Scientist: An arginine stands apart from the long, leucine-rich helix that forms most of this site on a Bacteroidota transcriptional regulator. The binder is a 92-residue helical minibinder.

The target sequence is: MEGESDFISIPEDEVLFKKQYYSIGEVSAMFQLNTSLLRYWETEFDILKPRKNRKGDRHFRPEDIKNLYLIHHLLRQRKYTIEGAKDYLKKNKSKAQQNFELIQRLQKLKGFLLELKAGL

The starting design is: NLEKVLANLDYLNKEEIEALFNFVKSLKKEMKKLRKQMRKKLRRLKKKLKSEKDQKEIKKIEKQLKRLEKEDKFLEKLIKKLDKQRKKEAAQ

This is the structural model for those sequences.
Amino acid sequence: MEGESDFISIPEDEVLFKKQYYSIGEVSAMFQLNTSLLRYWETEFDILKPRKNRKGDRHFRPEDIKNLYLIHHLLRQRKYTIEGAKDYLKKNKSKAQQNFELIQRLQKLKGFLLELKAGL
Amino acid sequence: NLEKVLANLDYLNKEEIEALFNFVKSLKKEMKKLRKQMRKKLRRLKKKLKSEKDQKEIKKIEKQLKRLEKEDKFLEKLIKKLDKQRKKEAAQ
């Protein structure tokens, strides 16, 4: 079951940033990970800083979800161990984040060019 | 900023660098073609008796061309860095 959940997608930024907070259940469904694994990753990775509401429920910001996506990529696609991913992020956090941002920017540019072409 | 992003391509393997290089080159080629078509349209619009609708369209195209010029400079810098990284990887 968990091996089959390696294929995930998250909403694009335009949709993702419409909500201020996502519940642990929503994040669990989004990443196809059980909540105990999400809590474990929260303890292991300090870039994950979900906040608790007045009831004590965990709430994930869109930024936390993008950080989770990076962690998921390292562990499931690049096959890092937990300790390897922690070391990688400690040394390379801004670099890895910037590579994802670069790819997003290029895809957005491609969409803009297609839009302009259609309007000719 | 853009220069920090361009300096940090070390995470991509040889195949990923090559794919990204080809993708960016393809984008630059399509953008050059599109800019040519847009400039041709702009020249045609400027030759007509200029209605308010035509003047609005001229300003829109000029704004879009100005934005594409900035993107072209960005892609040019990116291609140079990717090419440098490609050649570094090939020498190893």
């Amino acid at each position: 079951m968990e091996g089959e959940s390696d294929f995930i997608s998250i909403p694009e930024d335009e949709v993702l940033f419409k909500k201020q907070y996502y519940s642990i259940g929503e994040v669990s469904a989004m990443f196809q990970l059980n909540t105990s694994l999400l809590r474990y990753w929260e303890t292991e990775f300090d870039i994950l800083k979900p906040r608790k509401n007045r009831k004590g429920d965990r709430h994930f910001r869109p930024e936390d979800i993008k950080n989770l996506y990076l962690i998921h990529h390292l562990l499931r696609q690049r096959k890092y161990t937990i300790e390897g991913a922690k070391d990688y992020l400690k040394k390379n956090k801004s670099k890895a984040q910037q590579n994802f941002e670069l790819i997003q920017r290029l895809q957005k540019l491609k969409g803009f060019l297609l839009e302009l072409k259609a309007g000719l | 900023n853009l220069e920090k992003v361009l300096a940090n391509l070390d995470y991509l393997n040889k195949e990923e660098i090559e794919a990204l290089f080809n993708f960016v080159k393809s984008l630059k080629k399509e953008m050059k073609k599109l800019r040519k078509q847009m400039r041709k349209k702009l020249r045609r619009l400027k030759k007509k008796l200029k209605s308010e609708k035509d003047q609005k369209e001229i300003k829109k195209i000029e704004k879009q061309l100005k934005r594409l010029e900035k993107e072209d400079k960005f892609l040019e810098k990116l291609i140079k860095k990717l090419d440098k990284q490609r050649k570094k990887e090939a020498a190893q």

How do they meet?

Colleague: That arginine, target R78, pairs with binder E16 and hydrogen-bonds to the backbone of binder Y11. The binder's three helices lie against the target's long helix, from K95 to L120. Every structure and binding effect here is a model's prediction and should not be taken as an experimental result.

Scientist: The first step makes L9I, F23T and M31V in the binder. What happens?

Colleague: Predicted affinity is about unchanged, so the starting design remains the parent sequence. In helix 2, the small threonine gives up the phenylalanine's packing on target L106 and K110, while valine still reaches target L113. Position 9, in helix 1, had little contact to lose. A new salt bridge from binder E30 to target K117 may offset the loss.

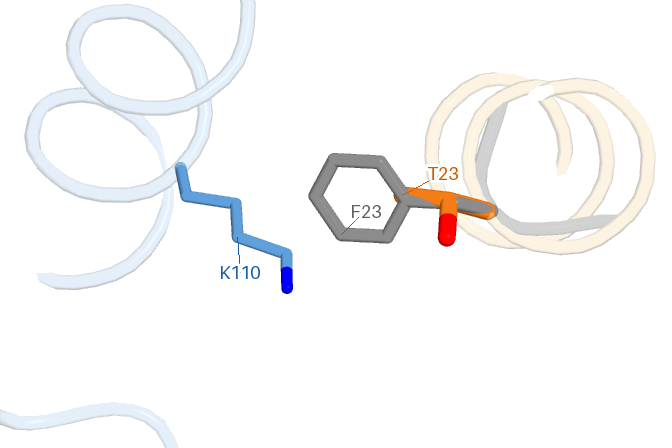
F23T near target K110, with the old binder overlaid on the new pose, the old side chain gray, the new one orange and target residues blue. Here and below, any dashes link polar atoms that lie close in one sampled model; the text counts only contacts that most of the models share.

Scientist: What about K4R, E30R and K41Y?

Colleague: They are expected to make little difference and are not kept. The arginine in helix 1 rests on target Q98, which lysine only grazed. In helix 2, position 30 loses its faint contact with target K117, and position 41 still just brushes target L120. All seem peripheral.

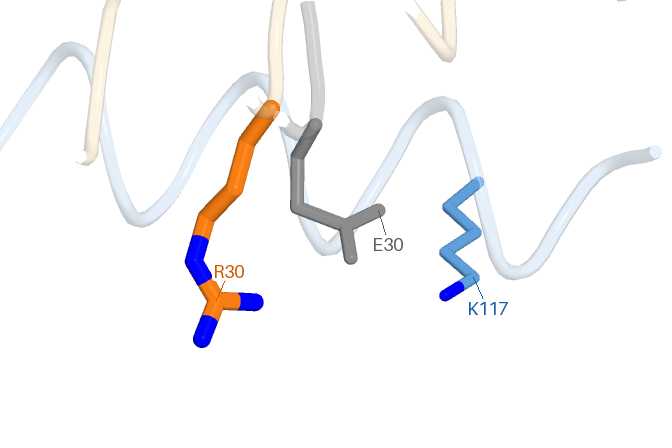
E30R beside target K117.

Scientist: And L12F with E69K?

Colleague: The predicted effect is positive, and both enter the parent sequence. In the loop after helix 1, leucine had no lasting contact, whereas the larger phenylalanine ring packs against target N99 and I103. Binder K69, in helix 3, stays clear of the target, as the glutamate did. The ring is the likelier cause, though the edits come together.

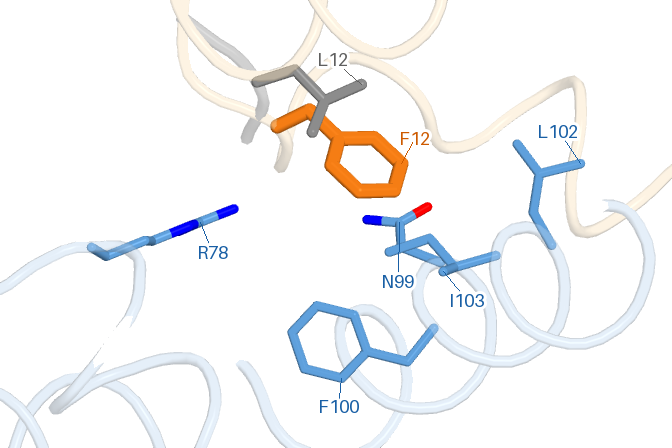
L12F among target R78, N99, F100, L102 and I103.

Scientist: How do V5L, Y11L and I61L fare?

Colleague: Predicted affinity increases greatly, and all three are carried forward. In helix 1, valine touched only target L102, but the longer leucine also reaches E101 and R105, whose carbon stems can offer nonpolar surface. Binder L11 keeps the backbone bond to target R78 and the packing on K95, and adds N92. Position 61, in helix 3, touches nothing on the target either way. Closer packing of helix 1 probably explains the gain, but no edit is isolated.

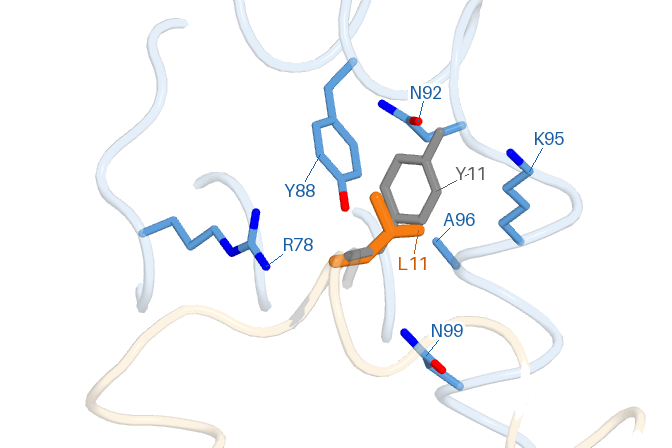
Y11L with target R78, Y88, N92, K95, A96 and N99.

Scientist: What do N8L and R67S do?

Colleague: They are expected to hurt badly, so the parent sequence stays. The asparagine in helix 1 lay against target K95 and hydrogen-bonded to Q98, with a backbone bond to N99. Leucine, which has no polar side-chain group, merely rests on Q98. In helix 3, serine is too short to cover target F112 as arginine did. Either loss could matter.

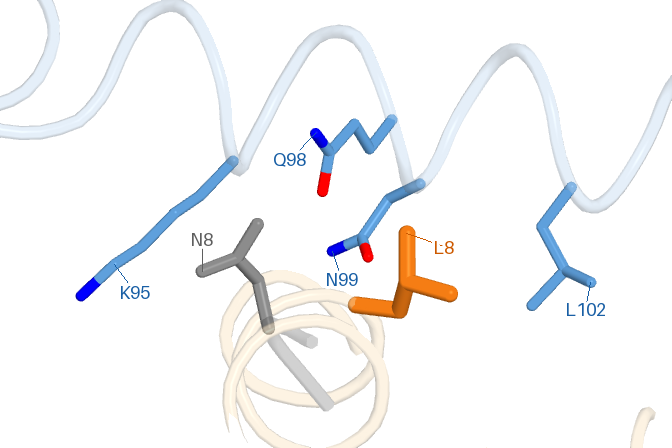
N8L near target K95, Q98, N99 and L102.

Scientist: Suppose we make L11E and F12Y.

Colleague: That design is expected to be a much weaker binder and is dropped. Binder E11 forms a salt bridge with target K95 but leaves N92. The tyrosine hydrogen-bonds to the backbone of target N99 and leans on R78, giving up F7 and I103. Binder E16 also loses target F7 and H73. The new polar contacts apparently cannot repay what is lost.

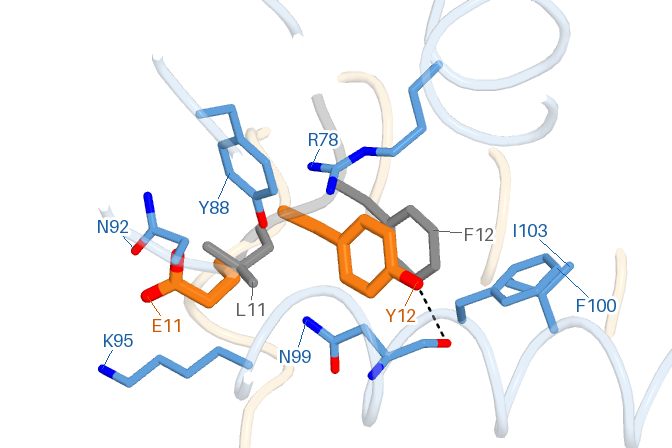
L11E and F12Y with target R78, N92, K95, N99 and I103.

Scientist: What if F12Y comes with L68V instead?

Colleague: The predicted effect is strongly negative, and neither is kept. Here tyrosine holds target I103, touches H73 and bonds to the N99 backbone, but again loses F7. In helix 3, the shorter valine keeps target F112 and falls short of L116. The extra hydroxyl may pull the ring out of place, though the valine could share the blame.

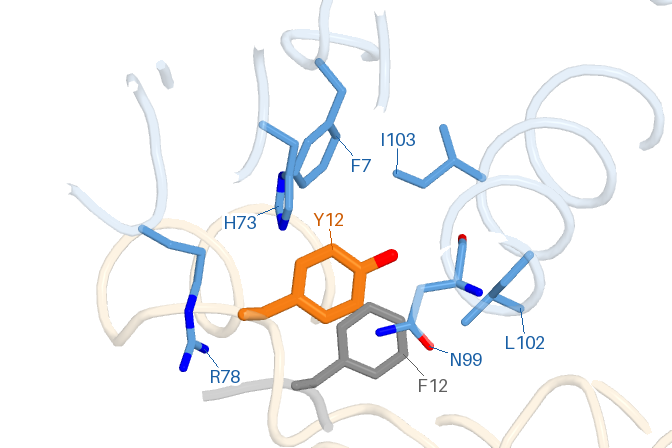
F12Y among target F7, H73, R78, N99, L102 and I103.

Scientist: Next, L6F and E30R?

Colleague: Predicted affinity hardly moves, and the parent sequence stands. In helix 1, phenylalanine sits on target L102 just as leucine did. Binder R30 replaces a glutamate that only skimmed target L113 and K117, and brings a positive charge near K110. Any repulsion seems mild, perhaps because a flexible side chain can turn toward water.

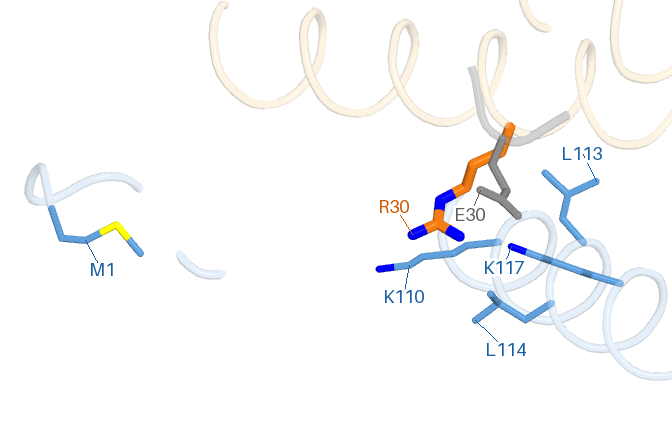
E30R with target M1, K110, L113, L114 and K117.

Scientist: Where do L11G, Q55E and Q64N leave us?

Colleague: They are predicted to destabilize the complex and are discarded. Glycine preserves the backbone bond to target R78 but has no side chain to lay on N92 and K95, and it tends to loosen a helix. In helix 3, position 55 remains out of contact and position 64 still meets target L116. That makes glycine the main suspect.

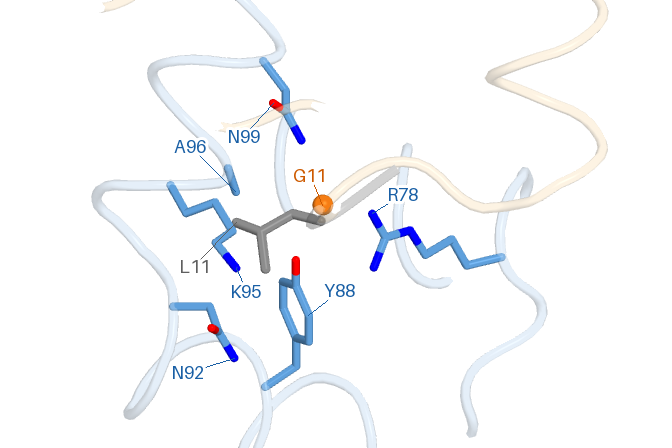
L11G near target R78, Y88, N92, K95, A96 and N99.

Scientist: How about F12L with Q64E?

Colleague: Predicted affinity decreases, so these are left out. Back in the loop, leucine touches target N99 but misses F7 and I103, which the ring reached. Binder E64 packs on target L116 as glutamine did. This fits the idea that position 12 needs the ring's breadth, although the added charge may contribute.

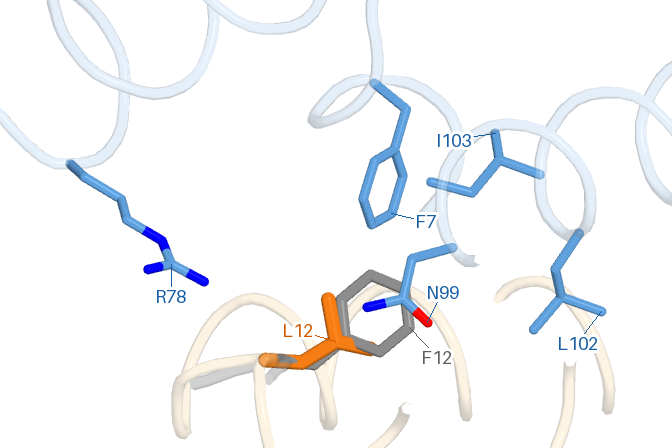
F12L with target F7, R78, N99, L102 and I103.

Scientist: Take F12Y, L27Q and F74D together.

Colleague: The set is expected to hurt greatly and is not kept. Tyrosine again bonds to the target's N99 backbone, while losing F7 and I103. In helix 2, glutamine keeps target K110 but leaves L106. In helix 3, aspartate replaces ring packing on target R105 with a salt bridge. Polar groups probably suit this leucine-rich face poorly, even when one finds a charged partner.

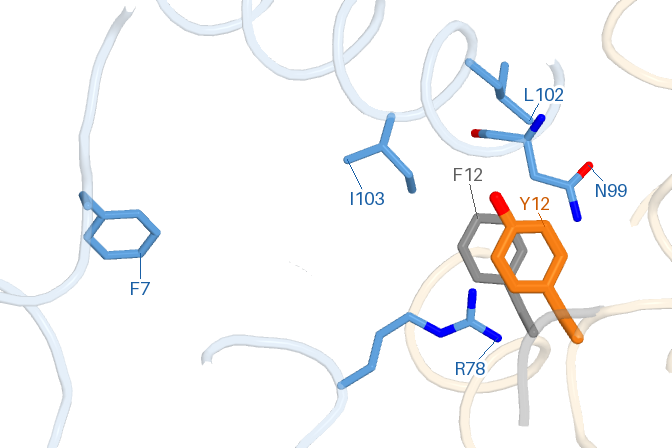
F12Y beside target F7, R78, N99, L102 and I103.

Scientist: What comes of L9Q and L75R?

Colleague: Predicted affinity decreases sharply, and the parent sequence is retained. The binder shifts on the target, and its L5 and L6 come off target L102. Position 9 trades faint contact with target N99 and L102 for faint contact with R78. In helix 3, leucine packed on target L109, while arginine finds no stable partner. A charge in that nonpolar spot plausibly drives the shift.

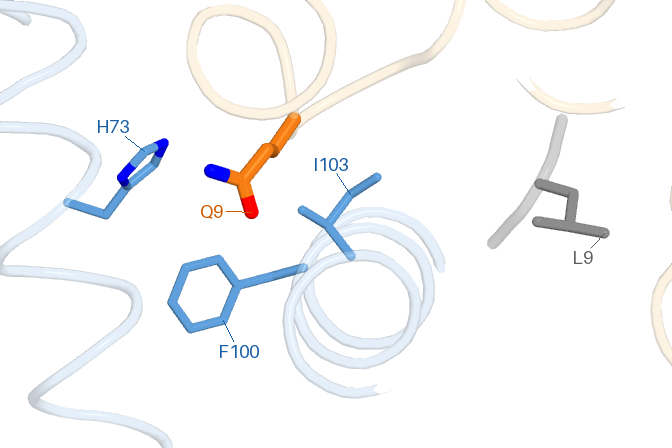
L9Q with target H73, F100 and I103, the old binder overlaid on the new pose.

Scientist: And L5Y, F12N and L20W?

Colleague: This is expected to be a far weaker binder, and it is set aside. The pose moves. Tyrosine keeps target E101 but loses L102 and R105, and the small, polar asparagine abandons target F7, N99 and I103. In helix 2, tryptophan presses on target L102, I103 and L106, where leucine made only glancing contacts. Its bulk may wedge helix 1 away, since binder N8 loses target K95 and N99.

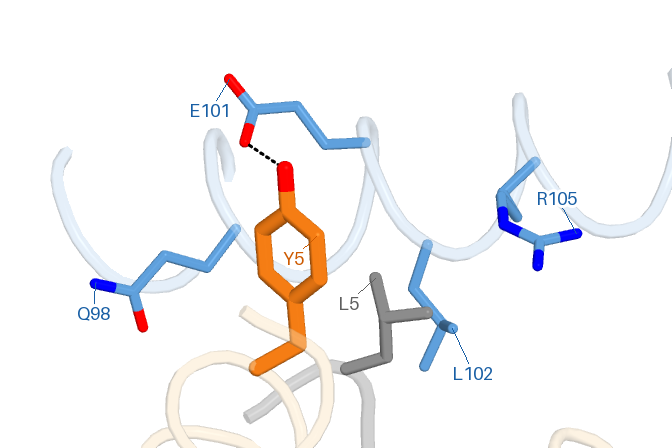
L5Y near target Q98, E101, L102 and R105.

Scientist: What is predicted for N13D and L20G?

Colleague: They are predicted to destabilize the complex severely and are dropped. In the loop, aspartate loses the asparagine's slight contact with target R78, and glycine loses the leucine's light contacts with target F7, I8, I103 and L106. Those losses alone hardly explain the result. Glycine may weaken helix 2 or leave a cavity, and binder N8 again slips from target K95 and N99.

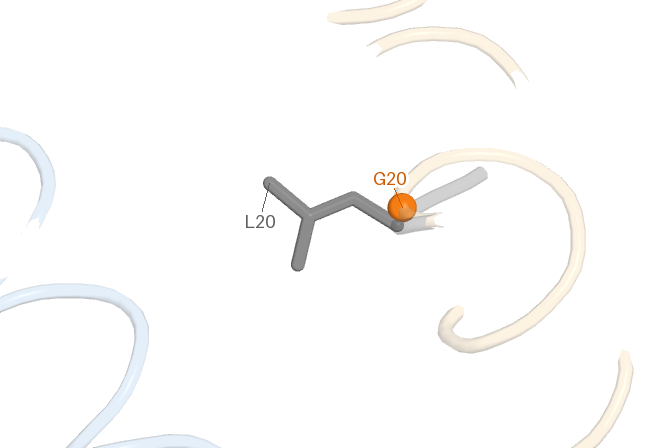
L20G, with the old binder overlaid on the new pose and no target residue near enough to draw.

Scientist: How do E16Y and F74Q compare?

Colleague: The predicted effect is large and negative, so neither stays. In helix 2, tyrosine keeps packing on target F7 and H73 and adds Q77 and I103, but it loses the glutamate's salt bridge to R78 and hydrogen bond to H73. Binder Q74 loses the ring's contact with target R105. Extra packing at position 16 evidently does not cover the combined cost.

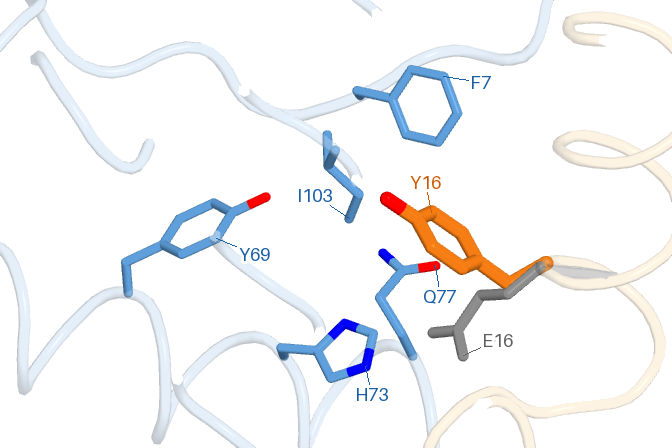
E16Y with target F7, Y69, H73, Q77 and I103, the old binder overlaid on the new pose.

Scientist: What about F23M and S26A?

Colleague: They are expected to help, and both join the parent sequence. These helix 2 positions face the target's N-terminal segment. Methionine keeps target L106 and exchanges I8 and K110 for G3 and F7. Alanine, which favors helices, rests on target M1, where serine only grazed E2. Binder A19 and L20 also settle on target D6 and F7, respectively. The flexible methionine may let that segment nestle closer, but the credit cannot be divided.

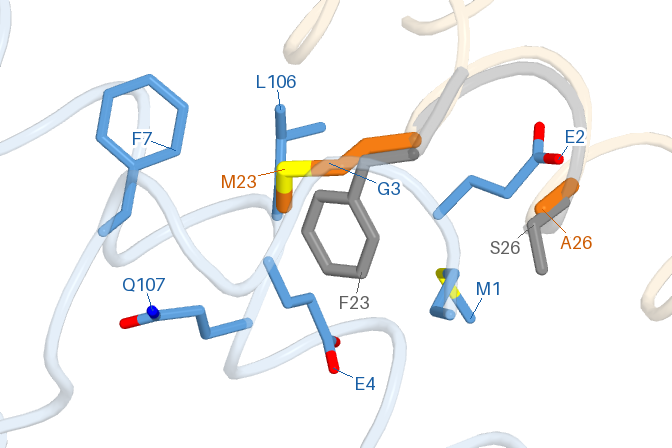
F23M and S26A with target M1, E2, G3, F7 and L106.

Scientist: And L9K, N13V and E16R?

Colleague: Predicted affinity decreases steeply, and they are not kept. Positions 9 and 13 lose their faint contacts. Binder R16 loses target F7, H73 and R78 and only brushes N99. The pose shifts, pulling binder L5 and L6 off target L102. Reversing the charge that paired with target R78 is the likeliest cause, though it is not isolated.

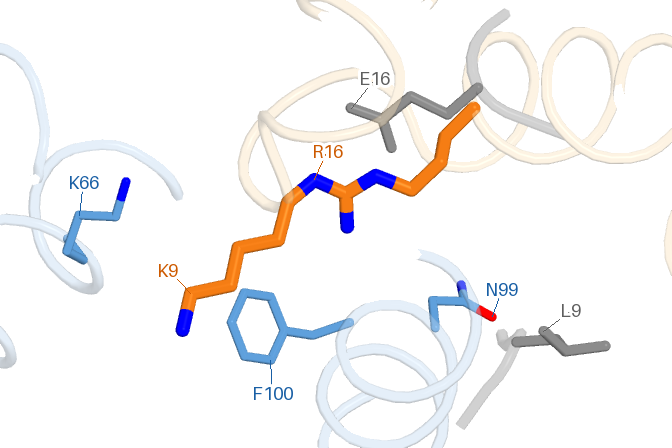
E16R and L9K with target K66, N99 and F100, the old binder overlaid on the new pose.

Scientist: Which design is best overall?

Colleague: The one carrying V5L, Y11L, L12F, F23M, S26A, I61L and E69K. It is expected to be a far stronger binder than the starting design, and its interface is predicted with confidence.

Its sequence is: NLEKLLANLDLFNKEEIEALFNMVKALKKEMKKLRKQMRKKLRRLKKKLKSEKDQKEIKKLEKQLKRLKKEDKFLEKLIKKLDKQRKKEAAQ

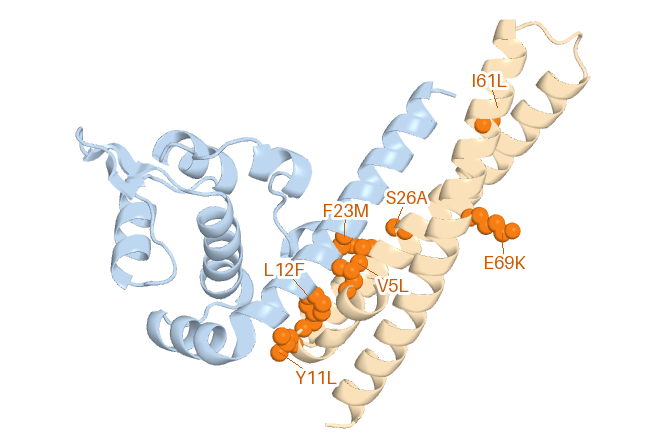
The final complex, with the target pale blue, the binder pale orange and side chains that differ from the start as orange spheres.

Scientist: So what does this target want from a binder?

Colleague: The predictions favor nonpolar cover along its long helix, with binder L5 on target L102, L27 on L106, L68 on F112 and L116, F74 on L102 and R105, and L75 on L109. Near target K95 to I103, they favor leucine at binder position 11 and phenylalanine at 12. Binder M23 and A26 suit the target's N-terminal segment. The polar anchors to preserve are binder N8, facing target Q98 and N99, and binder E16, facing target H73 and R78. Binder positions 4, 30 and 41 look tolerant.

These preferences are inferred from grouped edits. On that evidence, the predictions disfavor polar or charged replacements on the leucine-rich face, glycine at binder position 11 or 20, tryptophan at 20, tyrosine or smaller residues at 12, and loss of the negative charge at 16.